User: The target is hydrogenase expression/formation protein HypC from Methanocella: MCLAVLAQLKEIKEGNIAVADFGGLTQEVRLDLLEEPKIDDWVLVHTGFAIQVVDEKEAMEMKKVLDEVAAINEEMDNART

The starting design is a 72-residue minibinder: HFSPKRERLLAILQVVTTVVTEVKEIIRREGKDEGKVESAVRDLLYKFSAGLNLPDEFIERAKDPIFAYLMQ

In silico complex, binder last:
């Protein structure tokens, strides 16, 4: 299995390219592996390619987990100060 | 471009996303066994974060929301 990350498509560009949001961080990703990508779709991204569309309900639940882990990371980073 | 802190966060989120996805597949194939799910979450967090040098305390804390989500 390959490492992937959840992102949301924010803009569809020419050439099967999209701007994706990775929790406040944005990057371009390739859409060549998806059938009908749309703005606001949630996707798993691996090595610059969106490889799978994630159901919106499941994506929102996963986002809650990711937000909680991000908060733990921020808390532990700040504790060093 | 990402700062070192943002690169680290992205890598952590990548690990968590992958763990959730993998354990969901285990649940789909083998059923929702509390002990198996907990072990899988812990084992996969350590496995996929091996290159990140994450503190044990971080991994133990991150396990809780992941486990709670998968068992709901």
């Amino acid at each position: 299995m390959c490492l992937a990350v959840l992102a949301q498509l924010k803009e569809i560009k020419e050439g099967n390219i999209a701007v994706a949001d990775f929790g406040g961080l944005t990057q371009e990703v390739r859409l060549d592996l998806l059938e009908e990508p749309k703005i606001d779709d949630w996707v798993l991204v691996h090595t610059g390619f969106a490889i799978q569309v994630v159901d919106e309900k499941e994506a929102m639940e996963m986002k809650k987990v990711l937000d909680e882990v991000a908060a733990i990371n921020e808390e532990m980073d700040n504790a060093r100060t | 471009h990402f700062s070192p802190k943002r690169e680290r966060l992205l890598a952590i989120l990548q690990v968590v996303t992958t763990v959730v996805t993998e354990v969901k597949e285990i649940i789909r194939r083998e059923g929702k066994d509390e002990g198996k799910v907990e072990s899988a979450v812990r084992d996969l967090l350590y496995k996929f974060s091996a290159g990140l040098n994450l503190p044990d305390e971080f991994i133990e804390r991150a396990k809780d929301p992941i486990f709670a989500y998968l068992m709901q």

Where do they meet?

Reply: The binder's first helix lies across target Leu3, Ala4, Val5, Phe22 and Leu25. Its first and third helices also meet a helical stretch of the target, from Glu61 to Met76. All structures and binding effects here are computed predictions, not measurements. Each design edits the binder and is compared with the baseline, the best design so far.

User: True or false: arginine 61 to isoleucine would boost affinity.

Reply: False; predicted affinity falls sharply. Arg61, on the third helix, rests against target Ile72 and forms a salt bridge with Glu75. With isoleucine, the binder cannot be placed reliably, possibly because that charge pairing helps position it.

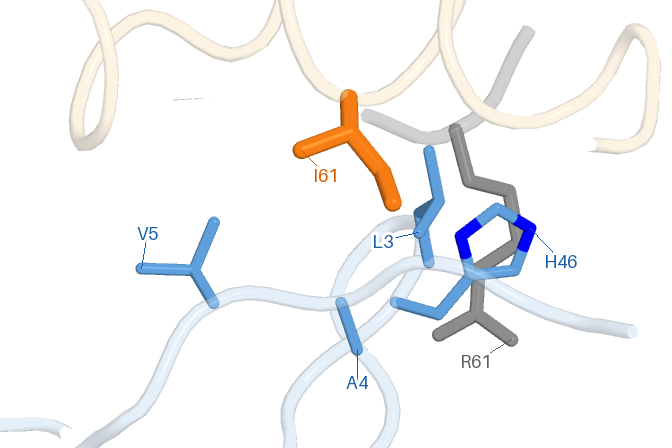
Arginine 61 (gray) to isoleucine (orange), with the old binder overlaid on the new pose and target Leu3, Ala4, Val5 and His46 in blue. In every panel, a dashed line is a polar contact in that particular model; the text counts only contacts that most of the models share.

User: Does glutamine 14 to serine, with arginine 61 to valine, make the binder stickier?

Reply: No, it is predicted to be far less sticky. Gln14, on the first helix, normally lies against target Leu3, Ala4 and Val5. Again no dependable arrangement emerges. Losing Arg61 may be enough to explain that, so serine's effect is unknown.

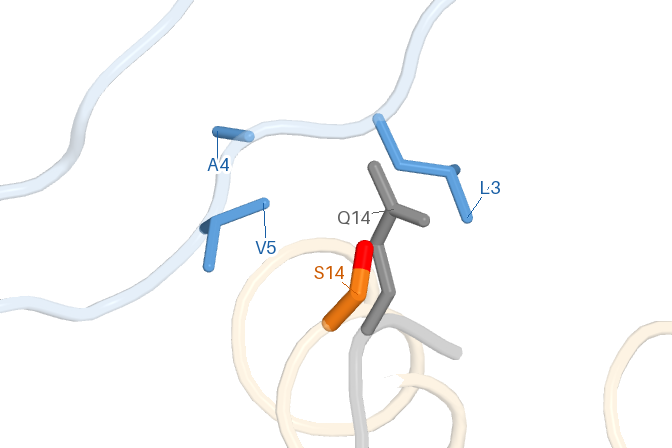
Glutamine 14 to serine, with target Leu3, Ala4 and Val5.

User: Should I expect leucine 10 to threonine, plus glutamine 72 to lysine, to boost binding?

Reply: No, expect a decline. Leu10, on the first helix, sits against target Val5 and Phe22, while the smaller, more polar threonine keeps neither contact. The binder's terminal residue also loses a faint touch on target Glu61. Lost hydrophobic packing seems the likelier cause, though the edits are not separated.

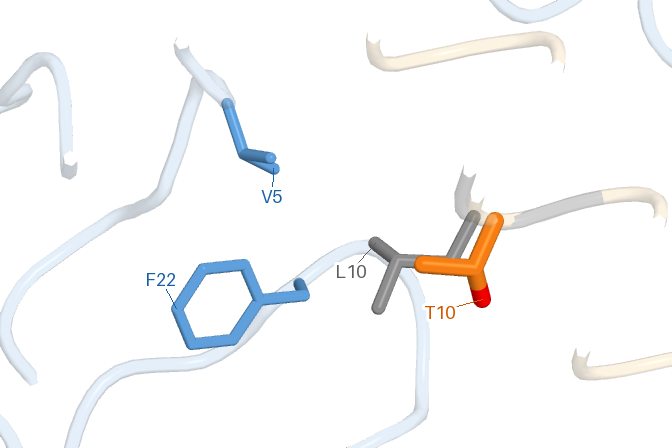
Leucine 10 to threonine, with target Val5 and Phe22.

User: Is threonine 21 to leucine an improvement or a regression in binding?

Reply: A large predicted improvement, and it becomes the baseline. Thr21, on the first helix, has no lasting contact, whereas leucine reaches target Leu44. The longer nonpolar side chain probably buries more hydrophobic surface, outweighing Gln14's lost contact with target Leu3.

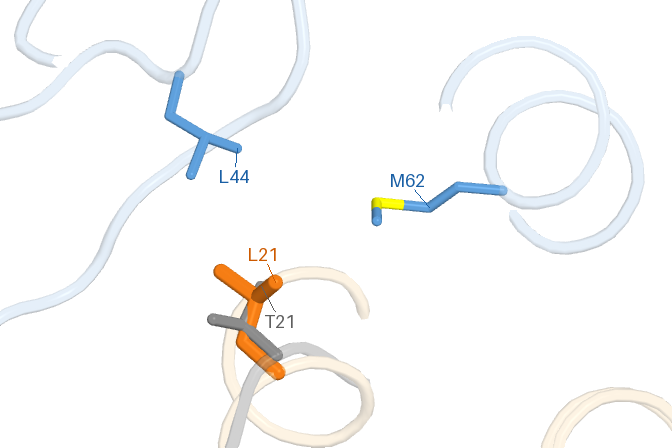
Threonine 21 to leucine, with target Leu44 and Met62.

User: True or false: arginine 6 to tyrosine, with threonine 18 to leucine, would raise affinity.

Reply: False; computed affinity drops steeply. Both sit on the first helix. Tyr6 keeps the contact with target Leu25 and adds a hydrogen bond to Phe22's backbone. Thr18 touches target Leu3 and hydrogen-bonds to Ala4's backbone, but Leu18 only grazes Met1 and Cys2. That lost bond may contribute, as may Leu10's separation from target Phe22.

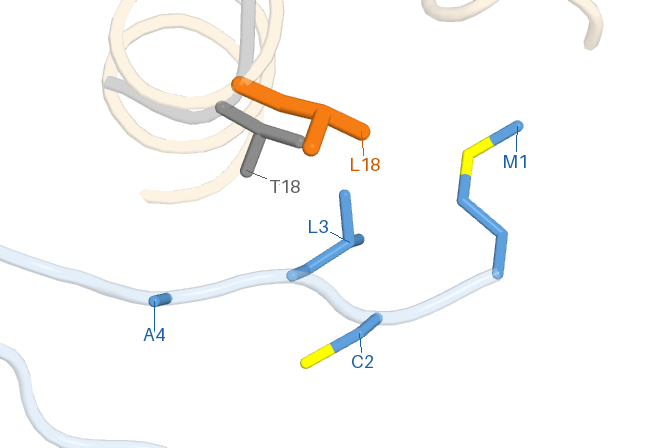
Threonine 18 to leucine, with target Met1, Cys2, Leu3 and Ala4.

User: Do lysine 47 to leucine and phenylalanine 48 to tyrosine make it stickier?

Reply: No, about equally sticky in the predictions, so the baseline stays. Both second-helix positions lose touch with target Met1, which Lys47 only brushes anyway. Tyr48 preserves the aromatic contact with target Leu3, which may be why little changes.

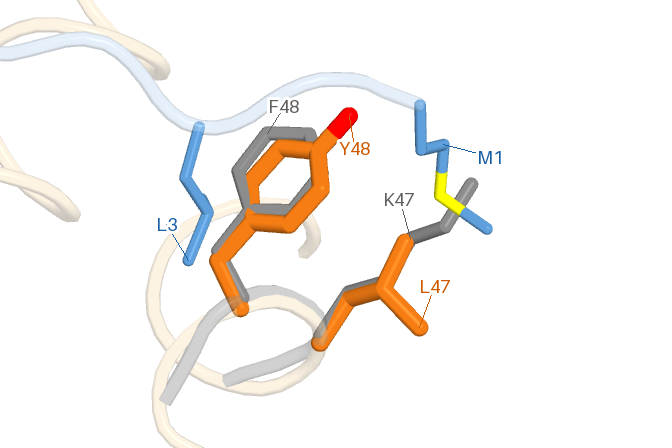
Lysine 47 to leucine and phenylalanine 48 to tyrosine, with target Met1 and Leu3.

User: Should I expect threonine 18 to isoleucine to strengthen binding?

Reply: No, expect a large decline. Isoleucine still meets target Leu3, but it has no hydroxyl to bond with Ala4's backbone. Both side chains branch near the backbone and this edit stands alone, so the result points to the hydrogen bond as the important feature.

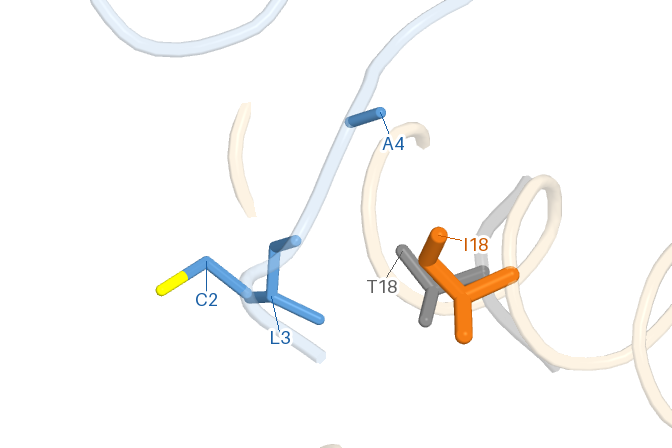
Threonine 18 to isoleucine, with target Cys2, Leu3 and Ala4.

User: Is isoleucine 66 to serine an improvement or a regression over the baseline?

Reply: A large regression in predicted binding. Ile66, on the third helix, only skims target Val65, and losing that hardly explains the drop. Binder Ala62 also leaves target Val69, so isoleucine may help hold this helix in place.

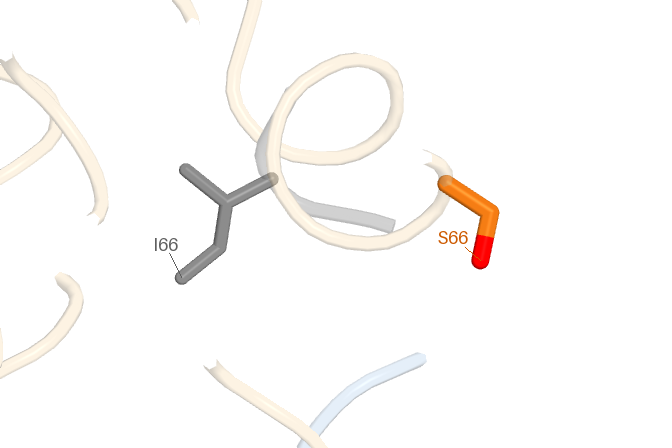
Isoleucine 66 to serine, with the old binder overlaid on the new pose and no target residue near enough to draw.

User: True or false: glutamine 14 to threonine, with phenylalanine 48 to tyrosine, would boost affinity.

Reply: True, predicted affinity goes up, and both edits join the baseline. Thr14 meets target Leu3, Ala4 and Val5, where Gln14 holds only Val5. Tyr48 keeps target Leu3 but loses Met1. Binder Leu21 picks up Met1, and Thr17 gains a hydrogen bond to target Leu6's backbone. The earlier level result with Tyr48 suggests that compact Thr14 improves the fit, but no design isolates it.

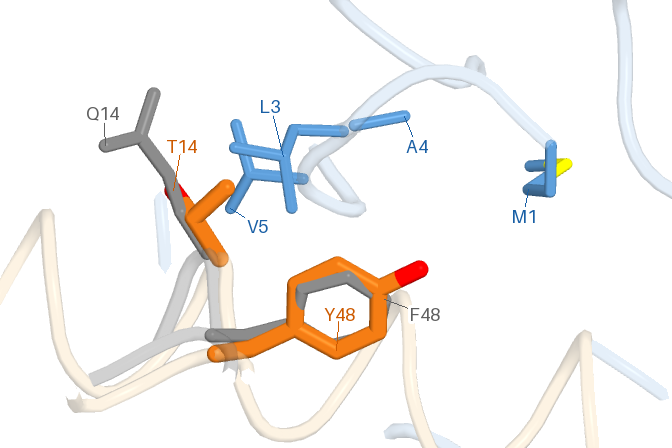
Glutamine 14 to threonine and phenylalanine 48 to tyrosine, with target Met1, Leu3, Ala4 and Val5.

User: Does threonine 18 to phenylalanine, with leucine 21 to valine, make it stickier?

Reply: No, much less sticky as modelled. Phe18 touches target Cys2 and Leu3 but cannot bond to Ala4, and the shorter Val21 loses target Met1 and Leu44. Binder Thr17 also loses its hold on target Ala4, Val5 and Leu6. Either edit could be responsible.

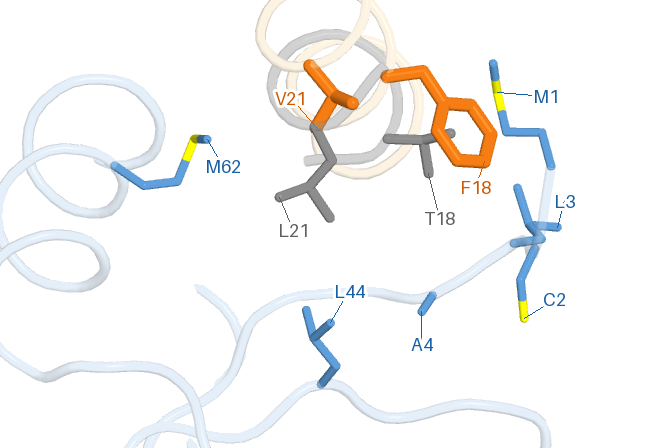
Threonine 18 to phenylalanine and leucine 21 to valine, with target Met1, Cys2, Leu3, Ala4, Leu44 and Met62.

User: Should I expect a boost from phenylalanine 2 to glycine and leucine 10 to methionine?

Reply: No, expect no change in binding, and neither is kept. Phe2, in the opening loop, has only a glancing contact with target Gln27 to lose. Met10 retains target Val5 and Phe22 and adds Leu25. Alongside the threonine result, this suggests that position 10 needs a sizeable hydrophobic side chain.

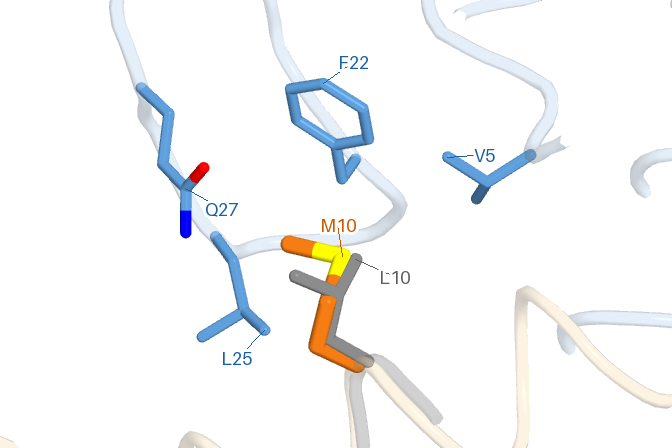
Leucine 10 to methionine, with target Val5, Phe22, Leu25 and Gln27.

User: Is arginine 6 to glutamate, with phenylalanine 58 to valine, an improvement or a regression?

Reply: An improvement in predicted binding, and both edits enter the baseline. Glu6 keeps target Leu25 but loses arginine's bond to Thr26's backbone. Val58, on the third helix, keeps target Ile72, Asn73 and Met76 while giving up Val69. The gain may be indirect, since binder Arg8 now hydrogen-bonds to target Asn73 and forms a salt bridge with Asp77. Neither edit can take sole credit.

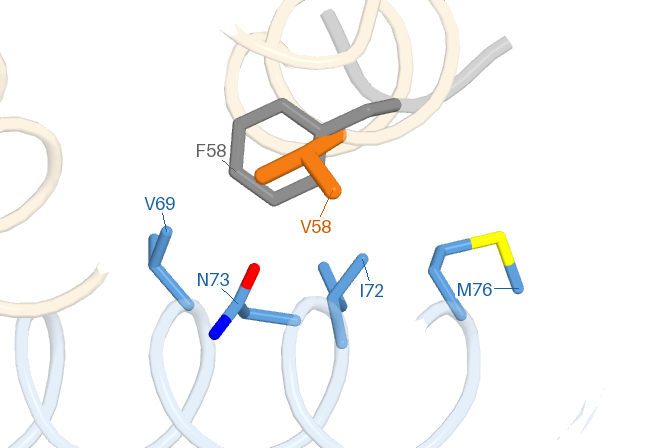
Phenylalanine 58 to valine, with target Val69, Ile72, Asn73 and Met76.

User: True or false: isoleucine 12 to methionine, plus leucine 21 to isoleucine, would increase affinity.

Reply: False; modelled affinity goes down. Position 12, on the first helix, trades target Asn73 for Val69. Ile21 keeps target Met1 and Leu44 but misses Met62, which Leu21 reaches in this baseline. Shape may matter as well as hydrophobicity, at either position.

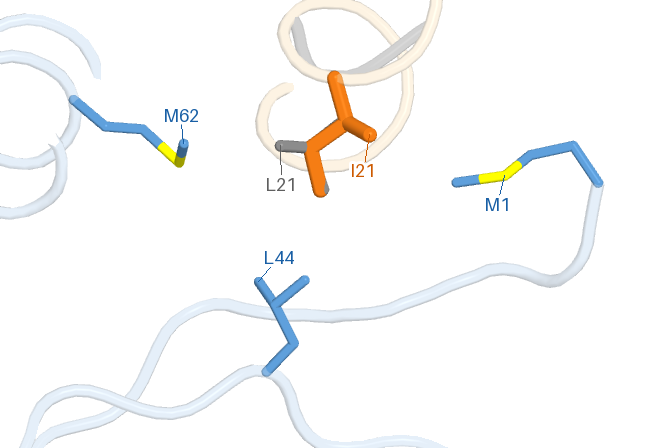
Leucine 21 to isoleucine, with target Met1, Leu44 and Met62.

User: Do leucine 13 to asparagine and proline 65 to tryptophan make it stickier?

Reply: No, the prediction is far less sticky. Asn13, on the first helix, keeps target Leu66, adds Val5 and bonds to the backbones of Leu6 and Phe22. Trp65, on the third, meets target Glu68 as proline does. Binder Arg8 loses its salt bridge. The new bonds may not repay the cost of stripping water from an amide, though tryptophan's bulk could also hurt.

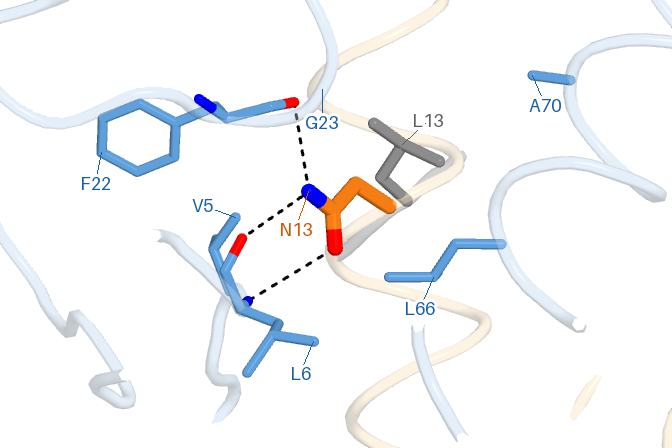
Leucine 13 to asparagine, with target Val5, Leu6, Phe22 and Leu66.

User: Should I expect aspartate 33 to asparagine to boost binding?

Reply: No, expect no change, so the baseline stands. Neither side chain engages the target from this loop, which probably explains why removing the charge matters little.

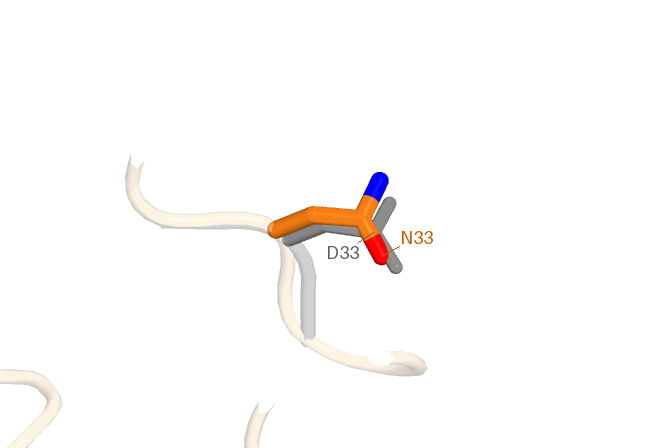
Aspartate 33 to asparagine, with no target residue close enough to show.

User: Is glutamate 57 to arginine, with tyrosine 69 to arginine, an improvement or a regression?

Reply: Neither; predicted binding is on par, and the edits are dropped. On the third helix, Arg57 firms up a marginal contact with target Met76. Arg69 keeps target Glu61 and Val65 and adds a salt bridge to Glu61. Competition from water may limit that bridge's value.

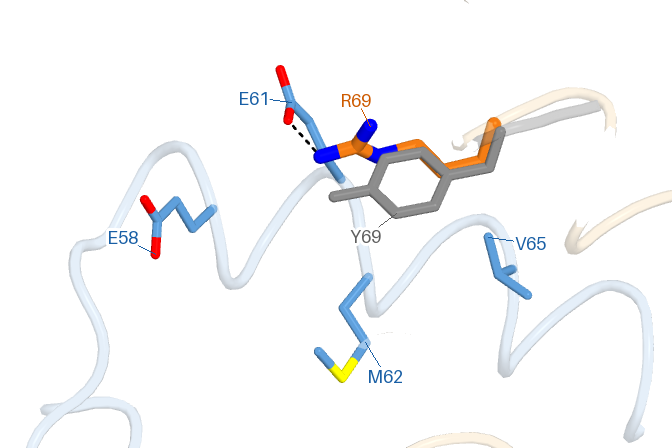
Tyrosine 69 to arginine, with target Glu58, Glu61, Met62 and Val65.

User: True or false: glutamate 22 to lysine, with glutamate 57 to isoleucine, would boost affinity.

Reply: False; predicted affinity stays level, and the baseline holds. Position 22, on the first helix, loses target Met1, while Ile57 sits more firmly on target Met76 than glutamate does. The effects may be small or may cancel.

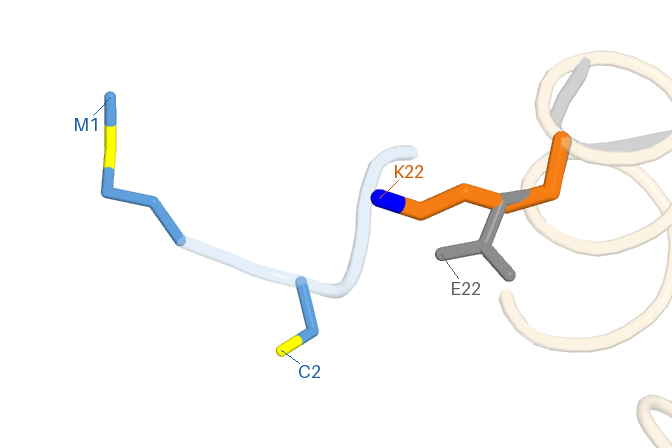
Glutamate 22 to lysine, with target Met1 and Cys2.

User: Does glutamate 6 to methionine, with threonine 17 to isoleucine, make it stickier?

Reply: No, it is computed to be much less sticky. Met6 loses target Leu25. Ile17 touches target Val5, Leu6, Met62 and Leu66, but gives up Ala4 and the hydrogen bond to Leu6's backbone. Binder Arg8 also loses its bond to target Asn73. Extra nonpolar contact may not replace those bonds, though either edit could cause the drop.

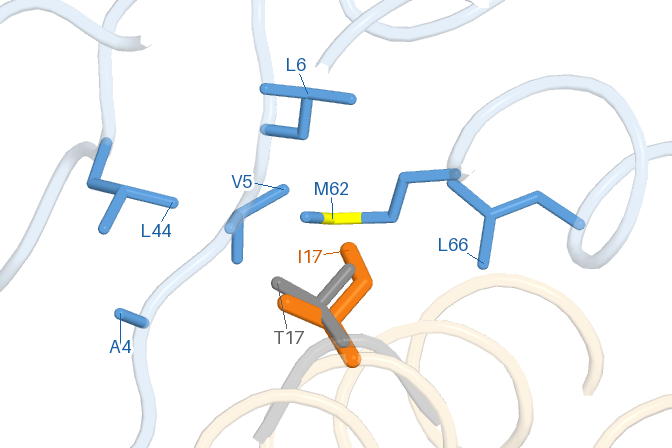
Threonine 17 to isoleucine, with target Ala4, Val5, Leu6, Leu44, Met62 and Leu66.

User: Which design is best overall?

Reply: The best predicted binder is the current baseline: HFSPKEERLLAILTVVTTVVLEVKEIIRREGKDEGKVESAVRDLLYKYSAGLNLPDEVIERAKDPIFAYLMQ

It carries arginine 6 to glutamate, glutamine 14 to threonine, threonine 21 to leucine, phenylalanine 48 to tyrosine and phenylalanine 58 to valine. Its predicted binding is far better than the starting design's, and its interface is modelled with confidence.

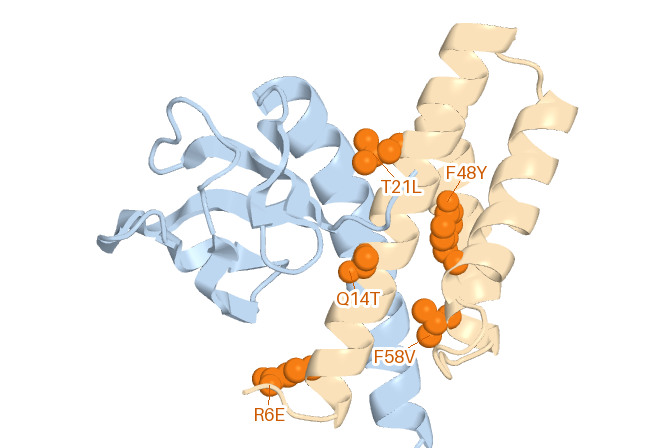
The whole final complex, with the target pale blue, the binder pale orange and side chains that differ from the start as orange spheres.

User: What does this target want from a binder?

Reply: The predictions favor a first helix that combines hydrophobic packing with small hydrogen-bonding side chains. Leucine suits position 21, against target Met1, Leu44 and Met62. Leucine or methionine suits position 10, against target Val5 and Phe22, while binder Leu13 covers target Leu66. Threonines at 17 and 18 bond to the target backbone at Leu6 and Ala4, with compact Thr14 alongside.

Along the target's helical stretch, they favor binder Arg61 paired with Glu75, a nonpolar Ile66 and possibly Arg8 paired with Asp77. Valine appears sufficient at binder position 58, and either phenylalanine or tyrosine at 48. The evidence is cleanest for Thr18, Leu21, Arg61 and Ile66, whose positions are each edited alone.

The predictions disfavor designs that replace Thr17 or Thr18 with nonpolar bulk, put polar residues at 10, 13 or 66, or remove Arg61. An added hydrogen bond or salt bridge does not by itself ensure better predicted binding.